User: How can a nanobody grip a largely helical patch where greasy side chains lie among charged and polar groups? The target is gamma-glutamylcyclotransferase from Alphaproteobacteria.

Target sequence: MDHLFVYGSLQPGEANELVMKGIGGEWRKATIKGRWHEEGWGYVNHGLRGMVVDADGQEISGYIFTSSNLKSHWAMLDEFEGSDYERVETSAICPNGESVGVYVYALKRG

Starting nanobody: QVQLVETGGGLVQPGGSLRLSCTASGFTIDGKFLTWYRQAPGKQRELVAVISSIVGSINYTDSVRGRFTISRDNTKNMVYLQMNSLKPEDTAVYYCNVNLSSSWGQGTQVTVSS

Backbone model:
């Protein structure tokens, strides 16, 4: 089972939720540590800020998407997110205090 | 320069059909993730249909599944949306997009009314 932390337009109720519905999986509220930036195509097109992972940063609220289907869809998700973002690993914290290793699409820094 | 131009909208009666076209210039759509969005007055822009470069990666929002068909013609650099069995709730401005672009076209108006 792979885990993706979603904080932008792919979230339930957001503009691009349809992409995730096509994969199928389970959603859990969670947070990661990072810093917001007003950039990326999600910000330009939907007003949804991008972020960089930063253990000393602020709590970024979002959802953990868990699915056995993620392995066969990473290439599609990478294509969707495009060159503004990169898929990296971090830890997400659930409301019950559980720490979960997740992928996240963070703003590319270089 | 990167440009997207939507055409093919119009006024149609319920049950009618329209075919929308999106012409891309300044870049090739080959290998790109392609989308159609729509925006009704006072609503947020919503994703309607997606087609990726990966085989079998087509999806639709529930309200249009079975009625709308997205397709692409890489040789003409065009994206299409075939809309059948149109309903009043399909009334909106329709936009195509490529997720490597921050640019939007002006869209094409679709109006479904008796």
């Amino acid at each position: 089972m792979d885990h993706l932390f979603v904080y932008g337009s792919l979230q339930p109720g957001e503009a691009n939720e349809l992409v995730m519905k096509g994969i199928g999986g389970e959603w859990r509220k969670a947070t990661i540590k990072g810093r917001w930036h007003e950039e990326g195509w999600g910000y330009v097109n939907h007003g949804l800020r991008g972020m960089v992972v930063d253990a000393d940063g602020q709590e970024i609220s979002g959802y953990i998407f868990t699915s056995s289907n993620l392995k066969s869809h990473w290439a599609m998700l990478d294509e969707f997110e495009g060159s503004d973002y990169e898929r990296v690993e971090t830890s997400a914290i659930c409301p019950n205090g559980e720490s979960v290793g997740v992928y996240v699409y963070a703003l590319k820094r270089g | 320069q990167v440009q997207l131009v939507e055409t093919g909208g119009g006024l149609v009666q319920p049950g009618g059909s329209l075919r929308l076209s999106c012409t891309a210039s300044g870049f090739t759509i080959d290998g790109k993730f392609l989308t159609w969005y729509r925006q009704a007055p006072g609503k947020q822009r919503e994703l309607v249909a997606v087609i990726s470069s990966i085989v079998g990666s087509i999806n639709y929002t529930d309200s249009v599944r079975g009625r709308f068909t997205i397709s692409r013609d890489n040789t003409k650099n065009m994206v299409y949306l075939q809309m059948n069995s149109l309903k009043p709730e399909d009334t909106a401005v329709y936009y195509c997009n490529v997720n490597l672009s921050s640019s939007w076209g002006q869209g094409t108006q679709v109006t479904v009314s008796s």

Model: It has to cover nonpolar surface while finding partners for the polar groups it takes out of water. The starting design, our first template, has no reliably predicted placement on the target. All structures and outcomes here are computed, and none has been measured. Numbering runs sequentially along each chain, not by an antibody scheme.

User: What does changing the binder's phenylalanine 33 to leucine, in CDR1, do to complex formation?

Model: Complex formation is predicted to be disfavoured. Leucine stays hydrophobic but gives up the aromatic ring. Neither design docks convincingly, so contacts cannot explain the difference.

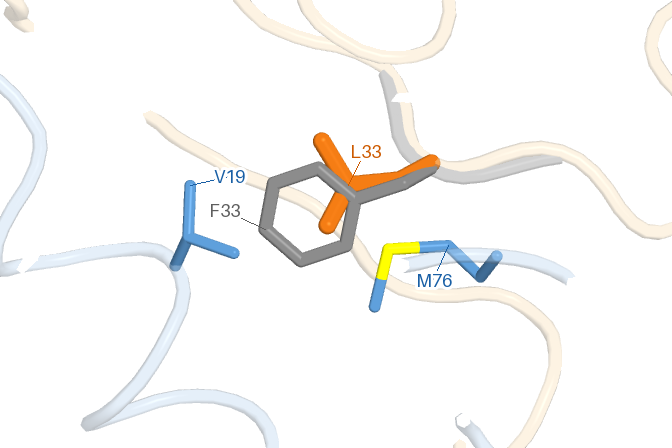
Phenylalanine 33 to leucine near target Val19 and Met76, with the old side chain gray, the new one orange and target residues blue. These views use one predicted model apiece and draw its polar contacts as dashes; a bond that most other predictions lack is treated as absent in the text.

User: Could phenylalanine 33 to serine weaken the interaction?

Model: Yes, it is predicted to weaken it. A small hydroxyl side chain replaces a large nonpolar one, and the binder's placement stays uncertain.

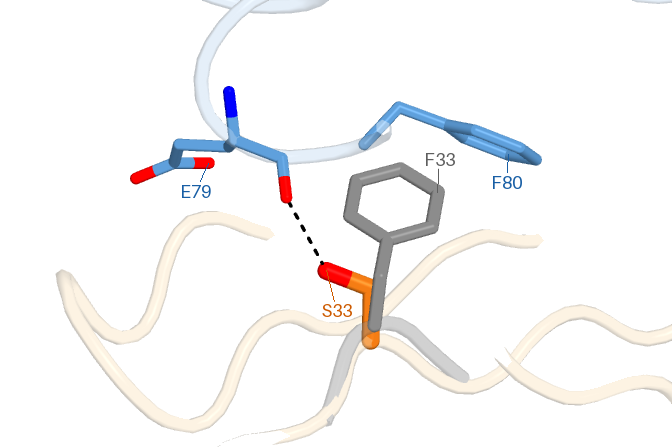
Phenylalanine 33 to serine, with target Glu79 and Phe80.

User: What is your best estimate for leucine 100 to phenylalanine, in CDR3?

Model: It weakens binding, by this estimate. The added aromatic bulk brings no dependable docking, so there are no contacts to interpret.

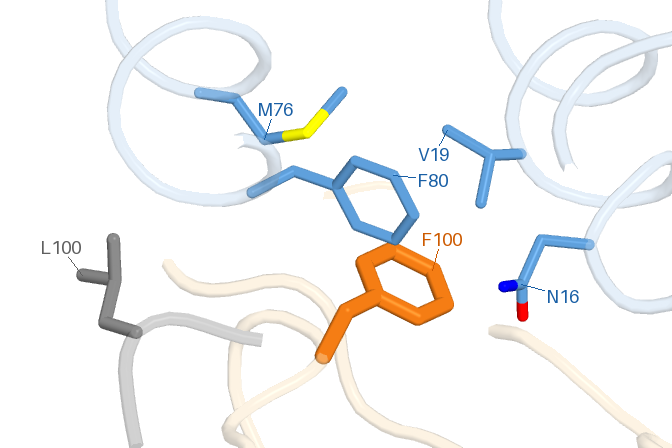
Leucine 100 to phenylalanine, with target Asn16, Val19, Met76 and Phe80.

User: Predict the outcome of asparagine 99 to isoleucine with serine 102 to glutamate.

Model: The complex is predicted to be disfavoured. CDR3 gains a branched hydrophobe and a negative charge, still without a settled position, and neither substitution can be blamed alone.

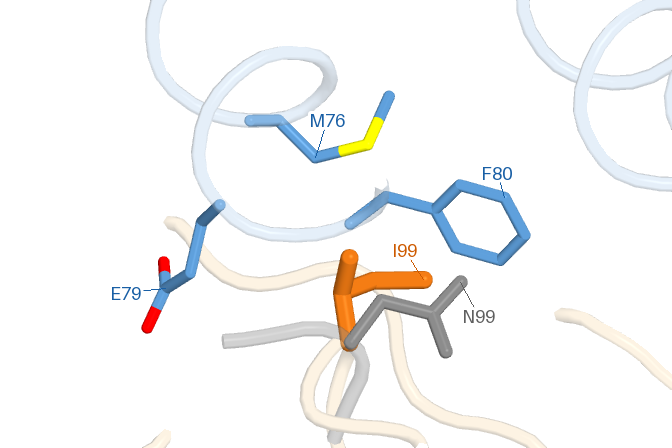
Asparagine 99 to isoleucine, with target Met76, Glu79 and Phe80.

User: Could phenylalanine 33 to glutamate with serine 53 to aspartate weaken binding?

Model: Yes, weaker binding is expected. CDR1 and CDR2 each gain a carboxylate, which is costly to bury, but with no trustworthy arrangement the cause stays open.

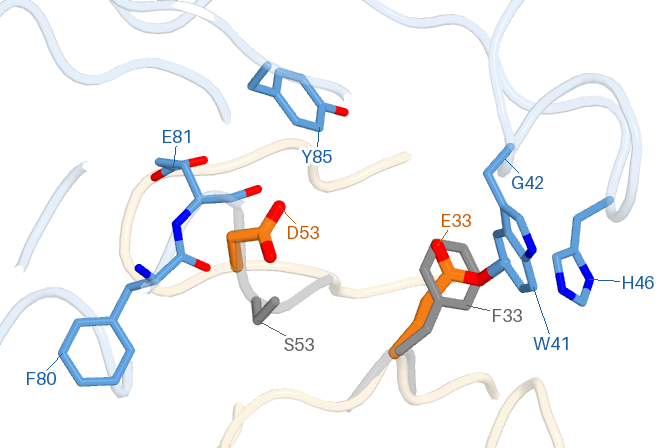
Phenylalanine 33 to glutamate and serine 53 to aspartate, with target residues including Trp41, His46 and Phe80.

User: Does glycine 31 to isoleucine strengthen, weaken or preserve binding?

Model: It weakens it, by this estimate. Isoleucine restricts a flexible point in CDR1, though neither design is placed firmly enough to tell whether that matters.

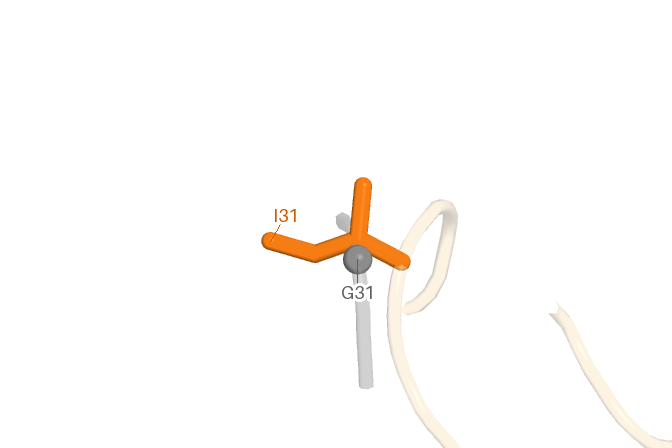
Glycine 31 to isoleucine, with no target residue close enough to draw.

User: How does leucine 100 to glycine affect complex formation?

Model: Complex formation is predicted to be favoured, and this variant becomes the template. The binder now takes up a defined position, with its Gly100 grazing target Trp41 and Phe80. Since both leucine and phenylalanine fare worse, removing the side chain may let CDR3 approach more closely or bend more freely.

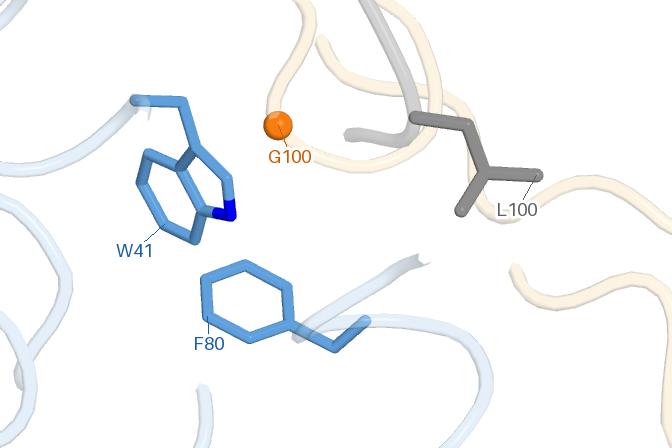
Leucine 100 to glycine, with target Trp41 and Phe80.

User: Could glycine 31 to glutamine with serine 52 to glycine weaken the interaction?

Model: Yes, the prediction is a weaker one. In the template, binder Gly31 brushes target Glu79, while Ser52 in CDR2 hydrogen-bonds to it. The variant lacks that hydroxyl and no longer docks reliably, but either substitution could be responsible.

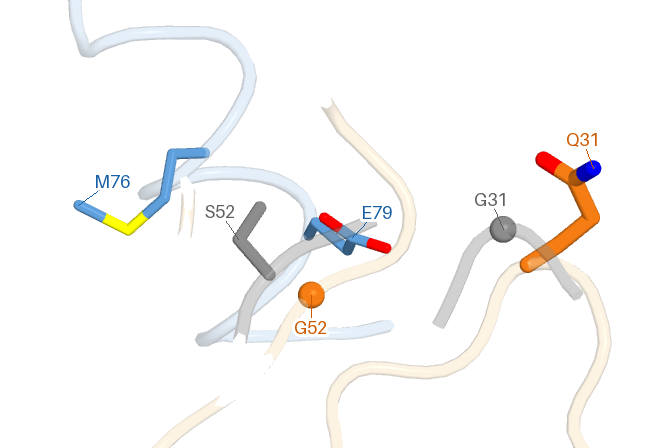
Glycine 31 to glutamine and serine 52 to glycine, with target Met76 and Glu79.

User: What is your estimate for phenylalanine 33 to isoleucine?

Model: Binding is predicted to be far weaker. Binder Phe33 rests against target Met76, Glu79 and Phe80, whereas isoleucine leaves the placement uncertain. A shorter, branched side chain probably cannot replace the ring's broad face.

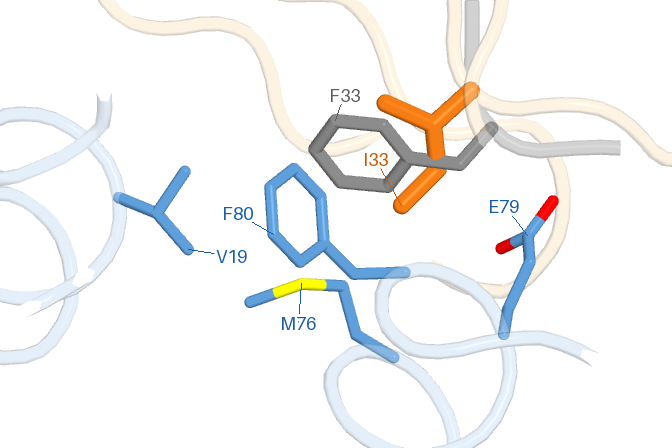
Phenylalanine 33 to isoleucine, with target Val19, Met76, Glu79 and Phe80.

User: Predict the effect of serine 52 to asparagine.

Model: The complex is predicted to be favoured, so Asn52 joins Gly100 in the template. Where serine bonds to target Glu79, asparagine lies against target Gly22 and hydrogen-bonds to its backbone and to target His73. An amide can both donate and accept, which may suit this bridging role.

The whole binder shifts. Its Phe33 leaves target Glu79 and Phe80 and gains Val19, and its Ser53 backbone loses a bond to target Glu79. Binder Val50 and Ile54 now meet target Leu18 and His73, respectively, so the benefit may be spread across the interface.

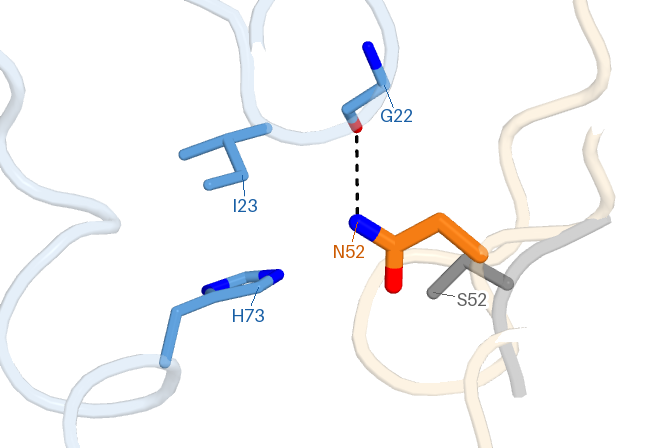
Serine 52 to asparagine, with target Gly22, Ile23 and His73.

User: Could valine 55 to proline weaken the interaction?

Model: Yes, it is expected to weaken it greatly. Binder Val55 only skims target Gly22, Asn69 and His73, yet with proline no clear docking remains. Such light contacts hardly explain the loss; proline's rigid ring and missing backbone NH may distort CDR2.

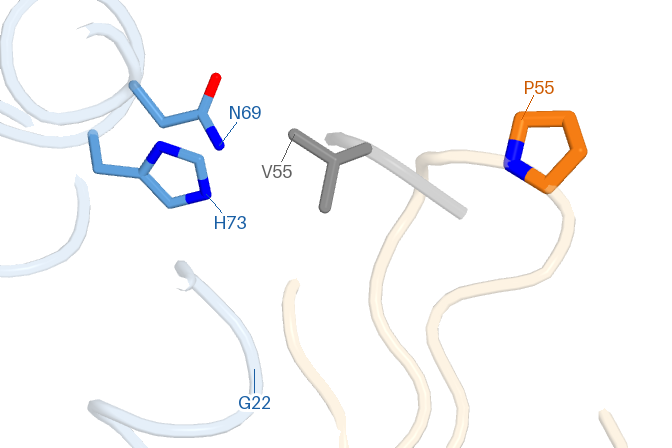
Valine 55 to proline, with target Gly22, Asn69 and His73.

User: Does phenylalanine 33 to tyrosine with glycine 100 to arginine strengthen, weaken or preserve binding?

Model: It weakens it sharply, by this estimate. The template's Phe33 sits on target Val19 and Met76, and its Gly100 just reaches target Phe80. The variant has no dependable placement. Both positions become larger and more polar, and their effects cannot be separated here.

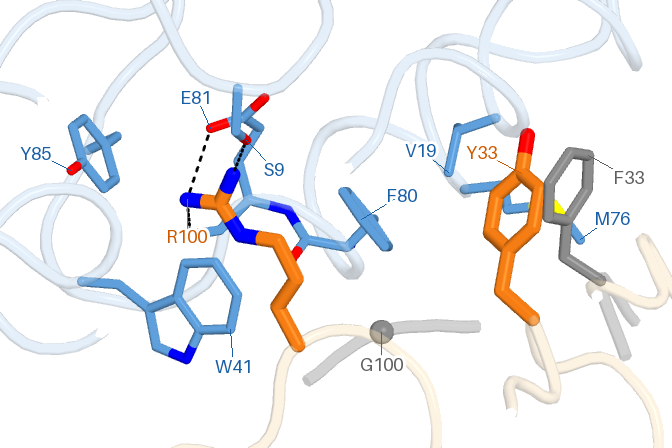
Phenylalanine 33 to tyrosine and glycine 100 to arginine, with target residues including Val19, Trp41, Met76 and Phe80.

User: What happens to complex formation with glycine 100 to alanine and serine 101 to tyrosine?

Model: It is predicted to be strongly disfavoured. Binder Gly100 lightly touches target Phe80 and binder Ser101 has no lasting partner, while the variant cannot be placed with confidence. Crowding or lost flexibility in CDR3 is plausible, from either substitution or both.

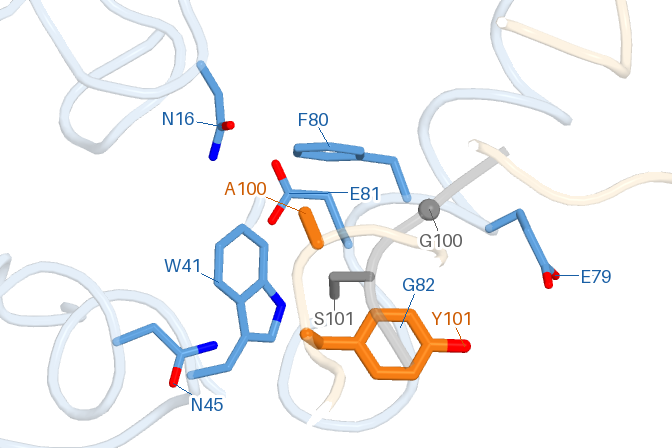
Glycine 100 to alanine and serine 101 to tyrosine, with target residues including Trp41, Glu79 and Phe80.

User: Could serine 53 to leucine with serine 102 to arginine weaken the interaction?

Model: Unlikely; it is predicted to strengthen it greatly, and both substitutions enter the template. Neither serine has a steady target contact, nor does the new Leu53, but binder Arg102 hydrogen-bonds to the backbone of target Phe80. Binder Phe33 adds packing against target Gly22 and His73, and framework Gln44 meets target Asn45. Meanwhile, binder Tyr37 loses its bond to target Asn16, and binder Asn99 lets go of target Glu79.

Arginine's long reach and hydrogen-bond donors suit a backbone carbonyl near a helix end. That is a plausible explanation, but no variant separates it from the leucine.

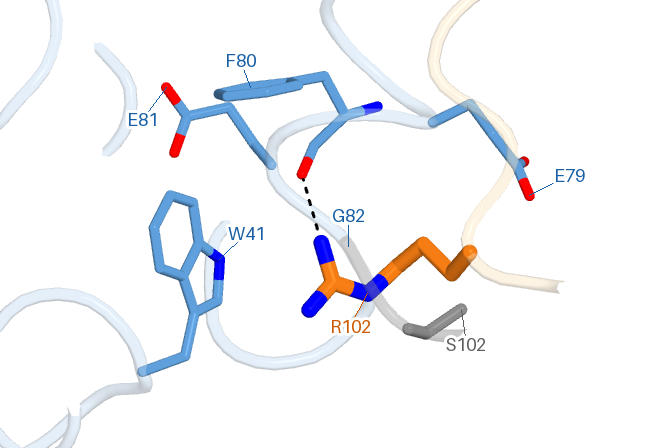
Serine 102 to arginine, with target Trp41 and Glu79 through Gly82.

User: What is your estimate for phenylalanine 33 to tyrosine alone?

Model: Binding is predicted to be much weaker. Binder Phe33 nestles among target Val19, Gly22, His73 and Met76, and one added hydroxyl leaves the docking unresolved. This largely nonpolar spot probably offers it too little room or no bonding partner.

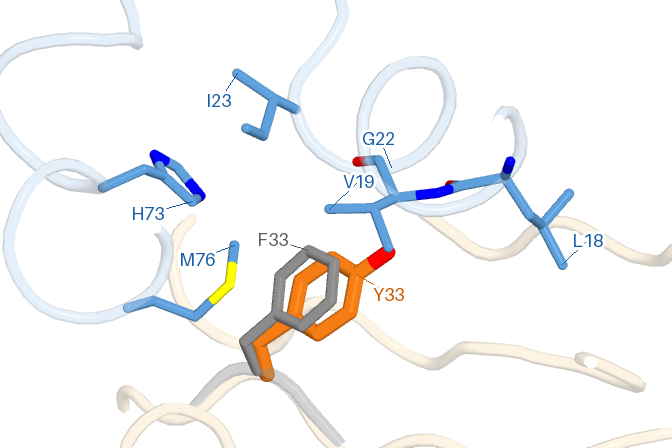
Phenylalanine 33 to tyrosine, with target residues including Val19, Gly22, His73 and Met76.

User: Predict the outcome of asparagine 52 to aspartate.

Model: Complex formation is predicted to be disfavoured. Aspartate keeps a hydrogen bond to target His73 and packs against it, but loses the bond to the target's Gly22 backbone, presumably because a carboxylate cannot donate to a carbonyl. A new bond from binder Gln44 to the target's Asn45 backbone apparently does not compensate.

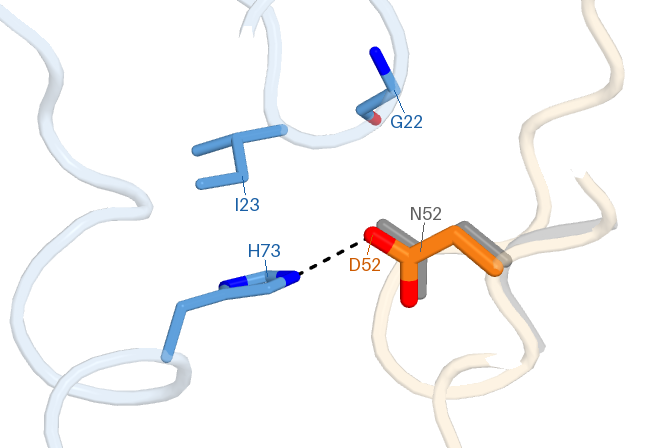
Asparagine 52 to aspartate, with target Gly22, Ile23 and His73.

User: Could serine 57 to asparagine, in CDR2, weaken the interaction?

Model: Unlikely; predicted binding stays similar, and the template keeps serine. Serine hydrogen-bonds to the backbone of target Gly22, and asparagine reaches that of Ile23 too, while binder Val55 gains packing on target His73. The added contacts bring no clear benefit, perhaps because the larger amide gives up more water and freedom.

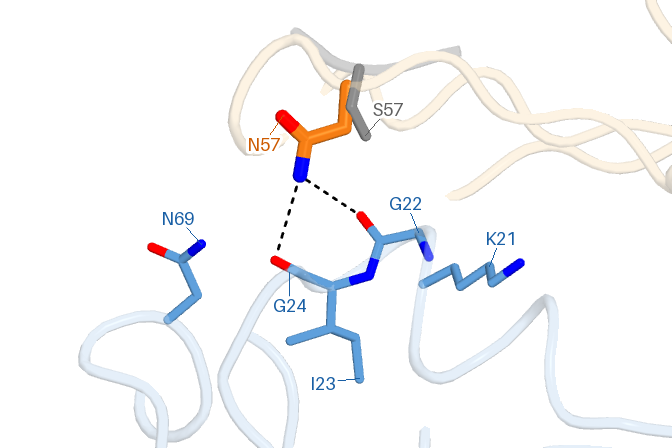
Serine 57 to asparagine, with target Lys21 through Gly24 and Asn69.

User: Which design is best overall, and what does this target want?

Model: The best combines serine 52 to asparagine, serine 53 to leucine, leucine 100 to glycine and serine 102 to arginine. It is predicted to bind far better than the start, with a confidently modelled interface.

Final nanobody: QVQLVETGGGLVQPGGSLRLSCTASGFTIDGKFLTWYRQAPGKQRELVAVINLIVGSINYTDSVRGRFTISRDNTKNMVYLQMNSLKPEDTAVYYCNVNGSRSWGQGTQVTVSS

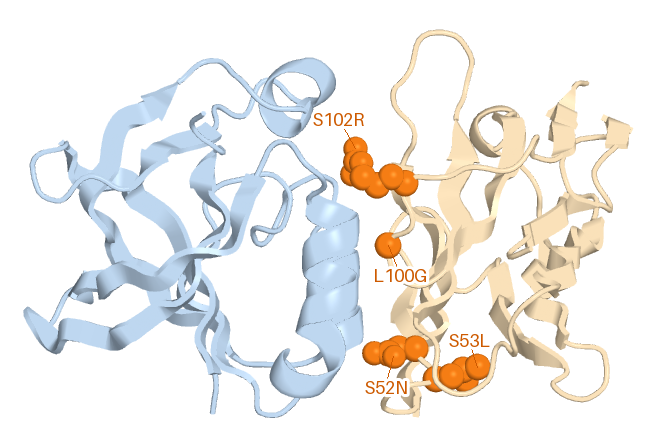
The final complex, with the target pale blue, the binder pale orange and side chains that differ from the start as orange spheres.

The predictions favour a nonpolar centre bordered by hydrogen bonds to the target's backbone. Binder position 33 suits a plain aromatic ring against target Val19, Gly22, His73 and Met76. Hydrophobic binder residues support it: Leu47 and Val50 on target Leu18, Ile54 on target His73, and Val55 on target Asn69.

At binder position 52, they favour a neutral amide bridging target Gly22 and His73, while binder Ser57 and Asn59 bond to the target backbone at Gly22 and Lys21, respectively. In CDR3, they favour glycine at 100 and arginine at 102, the latter tested only alongside Leu53; both bond to the backbone of target Phe80.

They argue against smaller or more polar residues at binder position 33, aspartate at 52, proline at 55 and bulk at 100.